Side-chain swaps in a minibinder against a DIM6/NTAB family protein

The target is a conserved bacterial protein of the DIM6/NTAB family, or possibly one domain of it.

Target sequence: MPVSSDVYKQIGRTAAGSVCVVAAYDRVTDSVAALTASSFVTVSFDPPMVMFALQQSADSYTTIVSSKSFGVSMLAHPQSHVASQFARKGREKYEGAPFTNGQTLHVPLVPDALAQIECLTAQVFISGDHAIVVGLVEAAQTVAGEPLIYFNGKFGSFAPSPAA

The 87-residue minibinder starts as: SDDDDRRNQRRAQRVALRTAQEAEGDDDPDNYVLVATQVADVDGYRRYRFVFVYTDPRTGRRYFNIVVVAVDADGNIYVLDLYVVKI

The predicted pose of the binder on its target:
């Protein structure tokens, strides 16, 4: 028997995660599709692969899962406003949101992010009401700084454990 | 008109299905299920994205077959893109 909805939600609140914006260009509309995700993980060293999950009900779902390439921007601690912006539904979330183009795959990336990652879509797994998207990493850069963290329904920062 | 748009969408979908069939080497339409359609008007073209789930009858493996099609004002149909990804 699967767990109750309440128990499952508590598991989700207990998991800490990096906060990312995943984005792709939509060739149908000549525009960007993007969403905020806290499910990003690295998957493979050889070949270099990452993954994230998104709801099938998300506005950007069809565009993201049907794109040849996508950008992942791992947000820095001061960027919680960007995370909130792309967690919303509707076209208004794109207003005033400049994206820069990745130099290798020309995918949309968030300026000043802690990491900017350019991926080819390698595989999509349908799992329940989500899809898992696996990306082959073609280019990436990182900068010094602190990550934006999502934990217990709130954005926060990383604090290393005190020395014993 | 609404009638012209419905006719052109059906024509575009048939082109998209044929494109997917050629890519997979499988002309049996029963192995393809249309799961999403997106439509937009861009630069005088009506563009469609058709997303099929193809099931290979030999292996049971499934793939998105994504076809982008444009229809111009005269009703000419152009395939702009085909993308296949394993699911």
């Amino acid at each position: 028997m699967p767990v109750s909805s309440d128990v499952y939600k508590q598991i989700g609140r207990t998991a800490a995660g990096s906060v990312c914006v995943v984005a792709a260009y939509d060739r149908v509309t000549d525009s960007v599709a993007a969403l905020t995700a806290s499910s990003f993980v690295t998957v493979s060293f050889d070949p270099p692969m990452v993954m994230f999950a998104l709801q099938q009900s998300a506005d950007s779902y069809t565009t993201i899962v049907s794109s040849k390439s996508f950008g992942v921007s791992m947000l820095a601690h001061p960027q919680s406003h960007v995370a909130s912006q792309f967690a919303r539904k509707g076209r208004e979330k794109y207003e005033g949101a400049p994206f820069t183009n990745g130099q290798t795959l020309h995918v949309p990336l968030v300026p000043d992010a802690l990491a900017q990652i350019e991926c080819l879509t390698a595989q999509v797994f349908i799992s329940g009401d989500h899809a898992i998207v696996v990306g082959l990493v073609e280019a990436a850069q990182t900068v010094a700084g602190e990550p934006l963290i999502y934990f217990n329904g709130k954005f926060g920062s990383f604090a290393p454990s005190p020395a014993a | 008109s609404d009638d012209d748009d419905r006719r052109n969408q059906r024509r575009a979908q048939r082109v998209a299905l044929r494109t997917a069939q050629e890519a997979e080497g499988d002309d049996d339409p029963d192995n393809y299920v249309l799961v999403a359609t997106q439509v937009a008007d861009v630069d005088g073209y009506r563009r469609y994205r058709f997303v099929f789930v193809y099931t290979d009858p030999r292996t049971g493996r499934r793939y998105f077959n994504i076809v982008v099609v444009a229809v111009d004002a005269d009703g000419n149909i152009y395939v702009l893109d085909l993308y296949v990804v394993k699911i």

The site spans three stretches of the target: a strand-and-loop segment from Asp26 to Asp30, a helix and loop from Tyr61 to Lys68, and a strand from Thr121 to Ile126. The binder faces them with four strands.

Each round alters the incumbent, the best design so far. All structures and binding effects here are computed, and none is measured.

Round 1. Q: Is Ile66Ala likely to harm binding? A: No, it is likely beneficial, and the variant becomes the incumbent. On binder strand 3, either residue rests against target Ser66. With alanine, binder Tyr83 and Ile87 pick up contacts, although Phe64 loses target Val124. A smaller side chain may let the neighbouring strand settle closer.

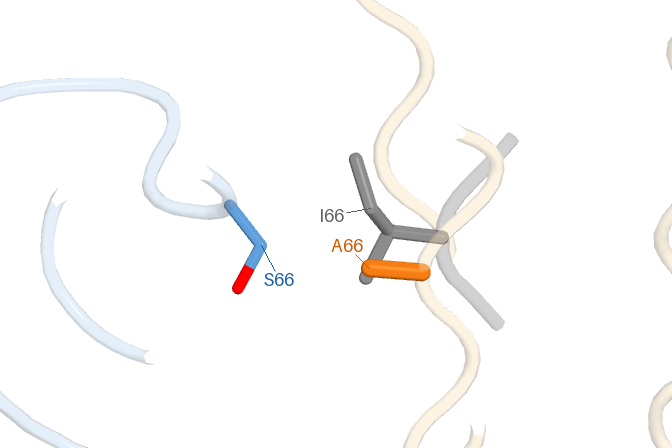
Ile66Ala beside target Ser66, with the old side chain gray, the new one orange and the target blue. Here and below, any dashes link polar atoms that lie close in one sampled model; the discussion ignores those that don't recur across predictions.

Round 2. Q: Is Asp81Tyr a gain or a loss for binding? A: A large predicted loss, so Asp81 stays. This aspartate on binder strand 4 forms a salt bridge with target Lys68. The tyrosine variant cannot be placed reliably on the target, plausibly because a bulky neutral ring cannot replace that charge pairing.

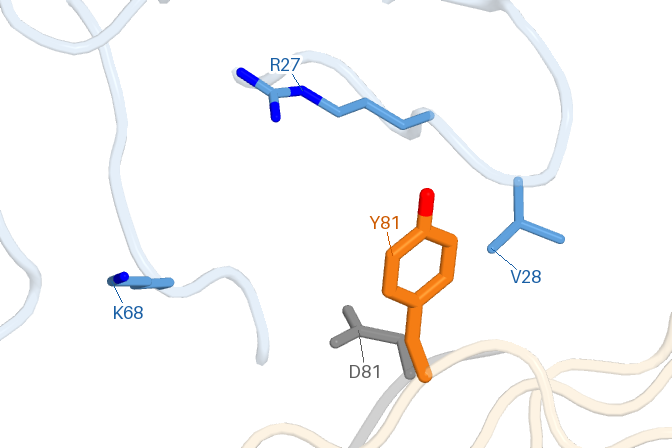
Asp81Tyr with target Arg27, Val28 and Lys68.

Round 3. Q: Does Lys86Tyr make this binder stickier? A: No, it is predicted to be less sticky and is dropped. Both residues, near the end of binder strand 4, lie against target Gln123 and form a backbone-to-backbone hydrogen bond with target Val124. These unchanged contacts do not explain the loss.

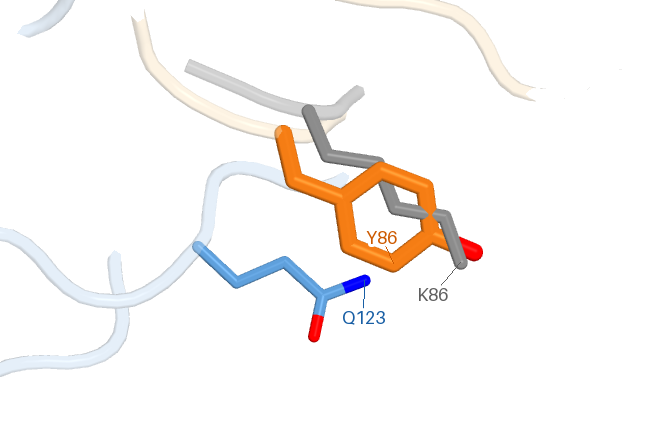
Lys86Tyr beside target Gln123.

Round 4. Q: Does the Arg49Gln variant hold the target more tightly? A: No, its modelled grip loosens greatly, and Arg49 stays. From binder strand 2, arginine makes a salt bridge to target Asp26, leans on Val28 and hydrogen-bonds to Thr63 and Ser66. Glutamine yields no dependable pose. Shorter and uncharged, it probably cannot span these two stretches of the site.

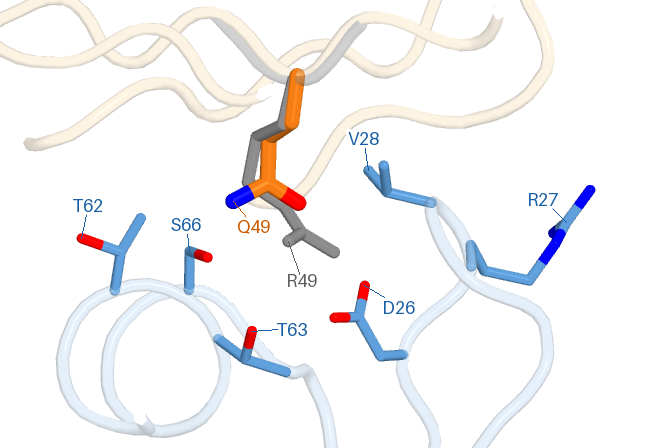
Arg49Gln laid onto the incumbent's pose, near target Asp26, Val28, Thr63 and Ser66.

Round 5. Q: Is Val42Ala likely to harm binding? A: Yes, it is likely harmful, so the incumbent stands. Valine on binder strand 1 covers target Thr29 and Asp30, whereas alanine only grazes Asp30. Binder Val68 also loses target Arg27, suggesting that valine's branches help seat this loop.

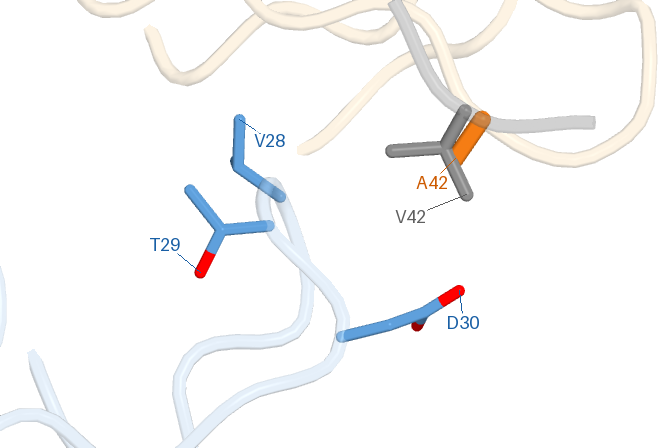
Val42Ala with target Val28, Thr29 and Asp30.

Round 6. Q: Would you call Ala36Gly a gain or a loss? A: A predicted loss, and Ala36 is kept. Its methyl group on binder strand 1 just brushes target Thr62. Glycine makes no lasting contact, and binder Tyr83 loses target Thr121. Glycine's flexibility may also unsettle the strand.

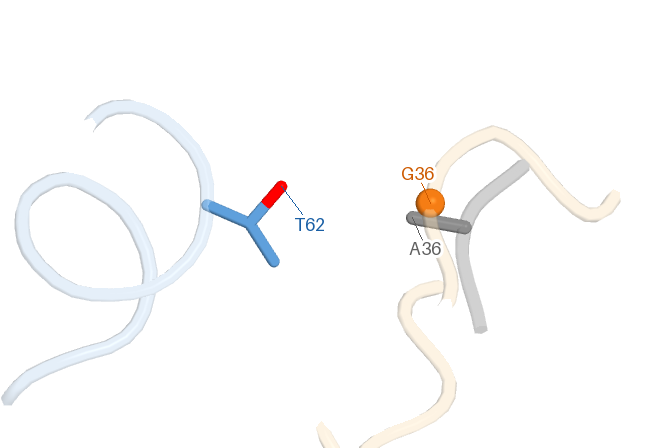
Ala36Gly beside target Thr62.

Round 7. Q: Does Arg49Tyr make the binder stickier? A: No, it is computed to be far less sticky and is discarded. Arginine's links to target Asp26, Val28, Thr63 and Ser66 give way to an uncertain pose. As with glutamine, the likely problem is losing a long, positive side chain that donates several hydrogen bonds.

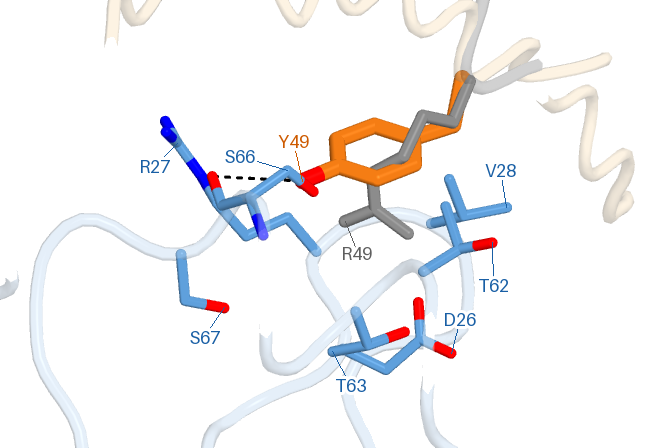
Arg49Tyr among target Asp26, Val28, Thr63 and Ser66.

Round 8. Q: Does the Tyr83His variant hold on more tightly? A: Yes, by prediction, and it becomes the incumbent. On binder strand 4, histidine keeps tyrosine's contacts with target Ser66, Ser67 and Lys68, including the hydrogen bond to Ser67's backbone, but gives up Thr121. Binder Phe64 regains target Val124, while Ile87 leaves target Ile126. Perhaps a side chain shorter than tyrosine fits this loop more easily.

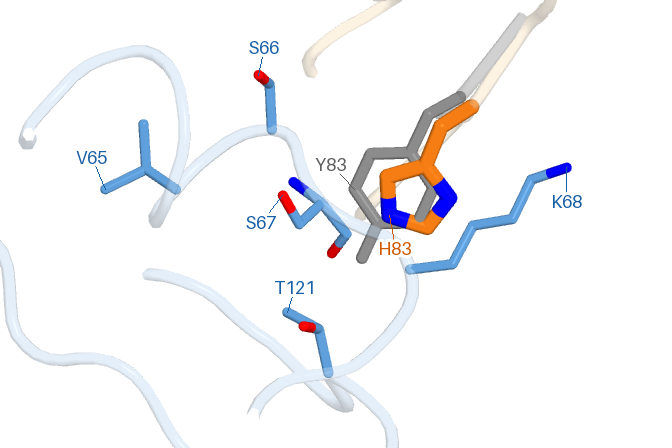
Tyr83His with target Ser66, Ser67, Lys68 and Thr121.

Round 9. Q: Is Val68Glu likely to harm binding? A: Yes, it is likely very harmful, so valine stays. On binder strand 3, it nestles against target Arg27 and Val28. Glutamate gives no trustworthy pose despite the nearby arginine, perhaps because burying a charge against Val28 costs too much.

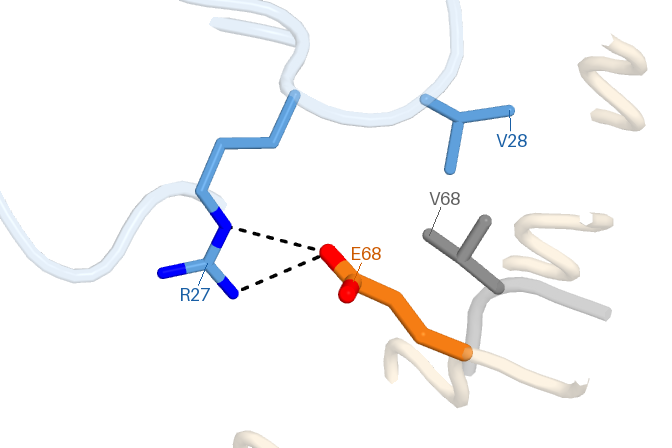
Val68Glu beside target Arg27 and Val28.

Round 10. Q: Is Ala40Gln a gain or a loss? A: A large computed loss, which leaves the incumbent unchanged. Alanine on binder strand 1 sits against target Val28 and Thr29. With glutamine no convincing complex emerges, suggesting too little room for a long polar side chain.

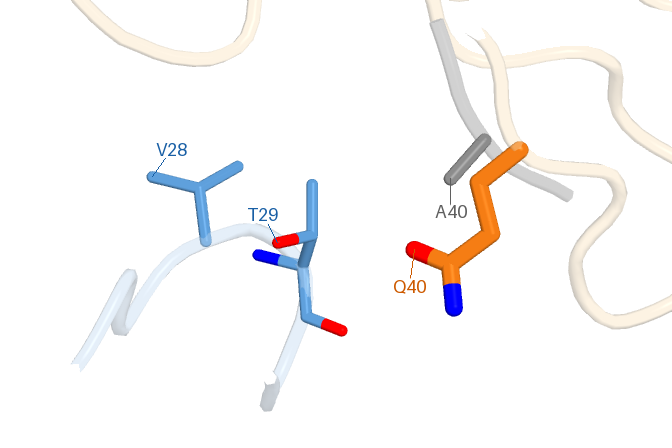
Ala40Gln beside target Val28 and Thr29.

Round 11. Q: Does Leu82Asp+His83Glu make the binder stickier? A: Yes, stickier in the model, and both strand 4 swaps carry forward. Leu82 only skims target Lys68, and Asp82 has no steady contact. Glu83 lies against target Ser67 and Lys68, hydrogen-bonding to the backbone of Lys68 instead of Ser67. Binder Val51 and Phe64 take over contact with target Ser66, and Arg49 loses its salt bridge. Negative charge near Lys68 may help, but neither swap can be credited alone.

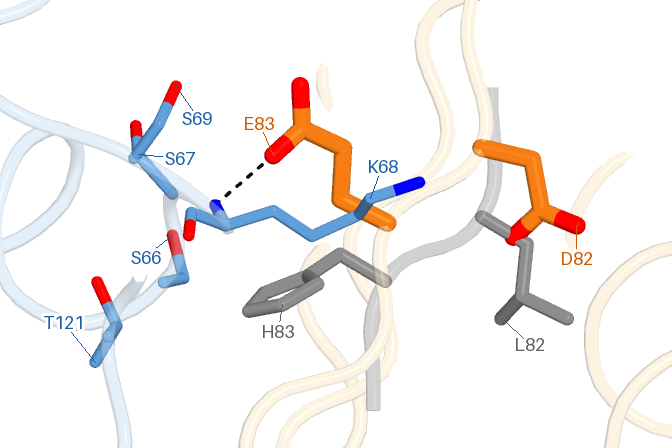
Leu82Asp+His83Glu with target Ser66, Ser67, Lys68 and Thr121.

Round 12. Q: Does Val42Ala tighten this incumbent's hold? A: No, the predicted grip loosens, and Val42 stays. Valine touches target Thr29, while alanine makes no stable contact. Binder Val68 again loses target Arg27, and Glu83 loses its hydrogen bond. The same outcome in two backgrounds strengthens the case for valine's bulk.

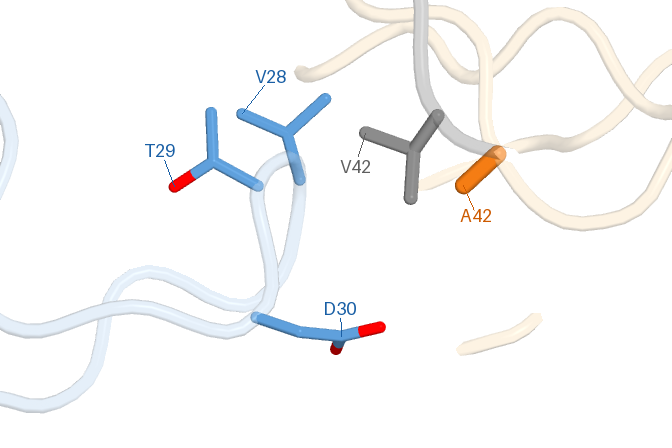
Val42Ala near target Val28, Thr29 and Asp30.

Round 13. Q: Is Ala40Ser likely to harm binding? A: Yes, it is likely very harmful, and Ala40 remains. Serine adds only a hydroxyl where alanine meets target Val28 and Thr29, yet the variant has no reliable pose. Taken with glutamine, this suggests a snug spot that resists extra size, polarity or both.

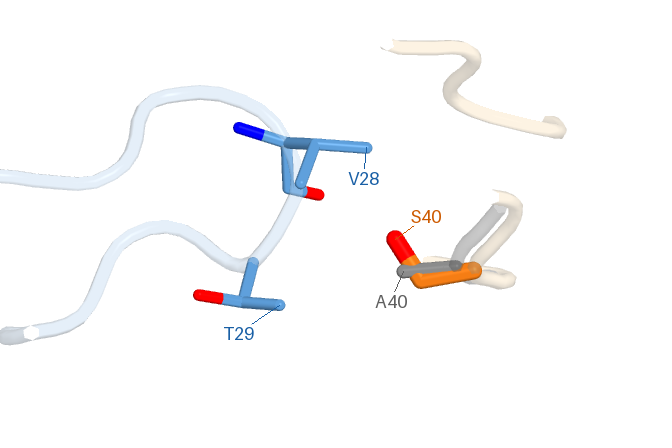
Ala40Ser laid onto the incumbent's pose, beside target Val28 and Thr29.

Round 14. Q: In your view, is Arg47Tyr+Lys86Tyr a gain or a loss? A: A large predicted loss, and neither swap is kept. Arg47, on binder strand 2, pairs with target Asp30, rests on Val28 and hydrogen-bonds to Arg27's backbone. Binder Lys86 meets target Gln123 and Val124. The variant cannot be confidently positioned. Losing the salt bridge may matter, but Lys86Tyr is unfavorable alone in round 3, so the blame cannot be apportioned.

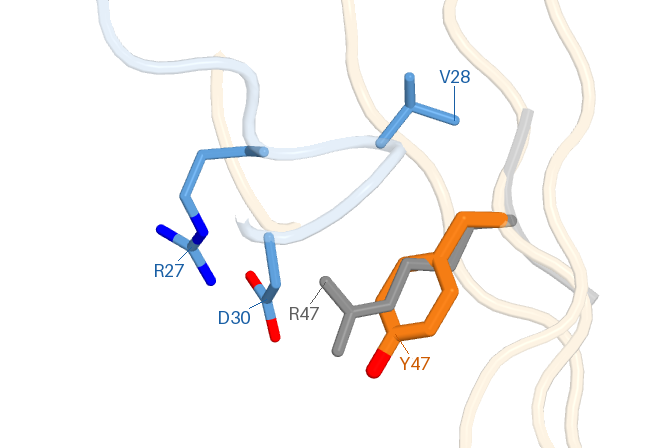
Arg47Tyr laid onto the incumbent's pose, with target Arg27, Val28 and Asp30.

Round 15. Q: Does Glu83Phe make the binder stickier? A: Yes, it is expected to be stickier and becomes the incumbent. Phenylalanine gives up the hydrogen bond to target Lys68's backbone but covers Ser66 and Thr121 as well as Ser67 and Lys68. Binder Arg49 recovers its salt bridge, and Phe64 trades target Ser66 and Val124 for Ile126. A ring without tyrosine's hydroxyl may fit well enough to outweigh a hydrogen bond.

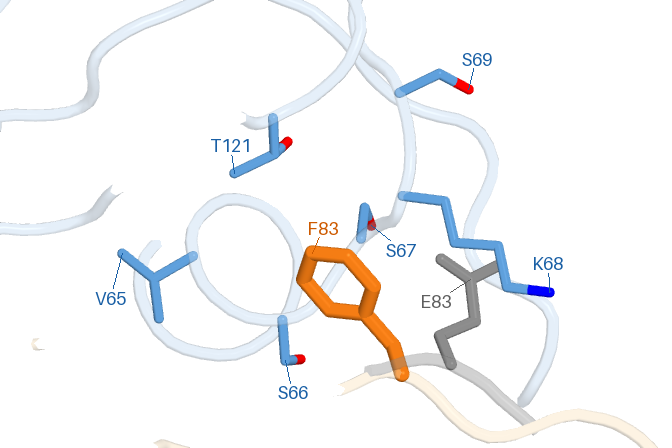
Glu83Phe with target Ser66, Ser67, Lys68 and Thr121.

Round 16. Q: Does the Lys86Leu variant hold on more tightly? A: No, its modelled grip stays similar, so Lys86 remains. Leucine preserves the contact with target Gln123 and the backbone bond to Val124. Charge seems dispensable here, although the tyrosine result suggests that shape still matters.

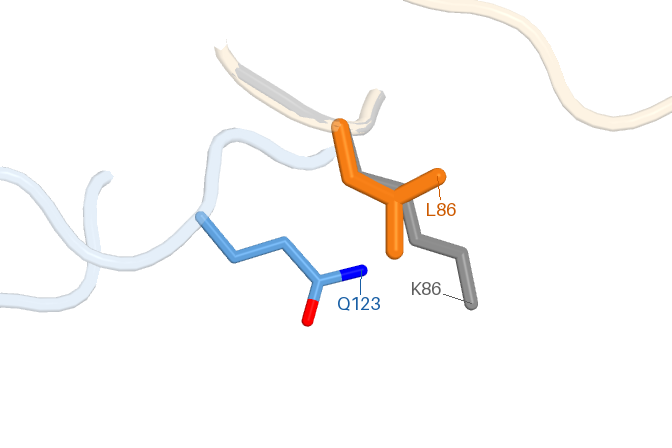
Lys86Leu beside target Gln123.

Round 17. Q: Is Arg47Lys likely to harm binding? A: No, it is likely neutral, and the incumbent keeps arginine. Lysine retains the salt bridge to target Asp30, the contact with Val28 and the bond to Arg27's backbone. It avoids a close approach to Arg27's positive charge, with no evident benefit. Either long, positive side chain appears to serve.

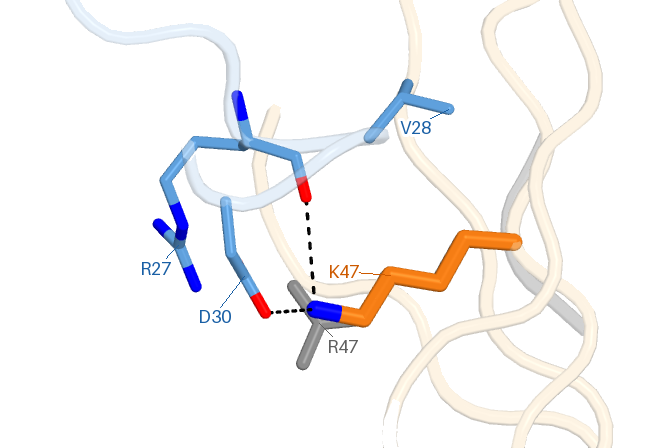
Arg47Lys with target Arg27, Val28 and Asp30.

Round 18. Q: Is Asp82Glu a gain or a loss? A: Neither; the prediction is a wash, and Asp82 stays. Both acids only graze target Lys68, so the extra length probably has little to act on.

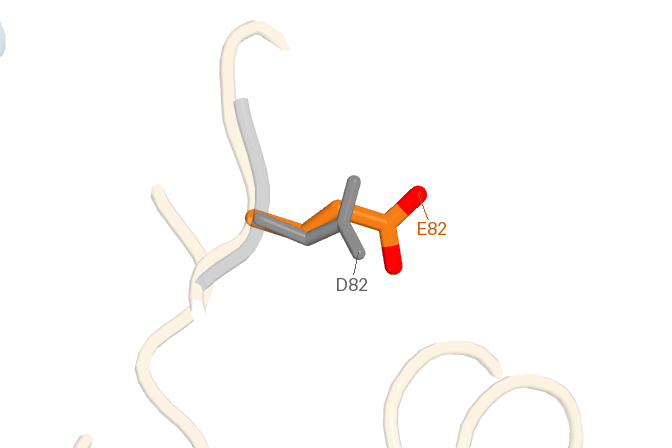
Asp82Glu, with no target residue near enough to be drawn.

The best design overall is the round 15 incumbent, which differs from the start by Ile66Ala+Leu82Asp+Tyr83Phe. It is predicted to bind far better than the start, with a confidently modelled interface.

Final sequence: SDDDDRRNQRRAQRVALRTAQEAEGDDDPDNYVLVATQVADVDGYRRYRFVFVYTDPRTGRRYFNAVVVAVDADGNIYVLDDFVVKI

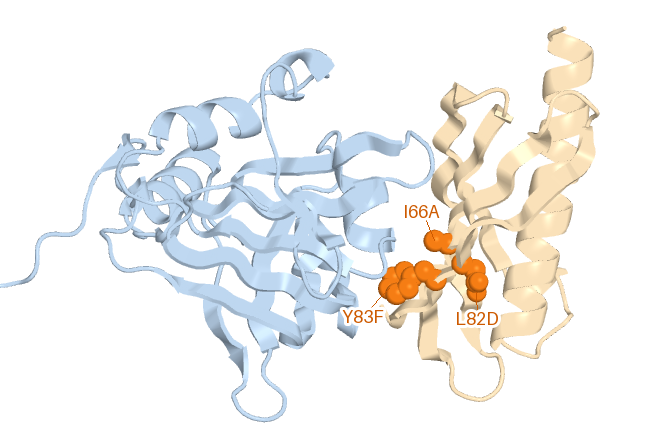
The whole final complex, with the target pale blue, the binder pale orange and the side chains that differ from the start as orange spheres.

What does this target want from a binder? Around the target's Asp26 to Asp30 segment, the predictions favor close nonpolar packing from binder Ala40, Val42 and Val68. They also favor two positive side chains: arginine at 49, reaching target Asp26 and Ser66, and arginine or lysine at 47, facing target Asp30.

At the target's helix and following loop, they favor alanine over isoleucine at binder position 66, aspartate at 81 opposite target Lys68, and phenylalanine at 83. Either acid serves at 82. Along the target's strand, binder Phe64, Val85 and Ile87 supply nonpolar contacts, though none is varied here, and position 86 pairs through its backbone with lysine or leucine alike.

The predictions argue against larger or polar residues at binder position 40, trimming Val42 or Ala36, glutamate at 68, neutral replacements for Arg49, and tyrosine at 81 or 86.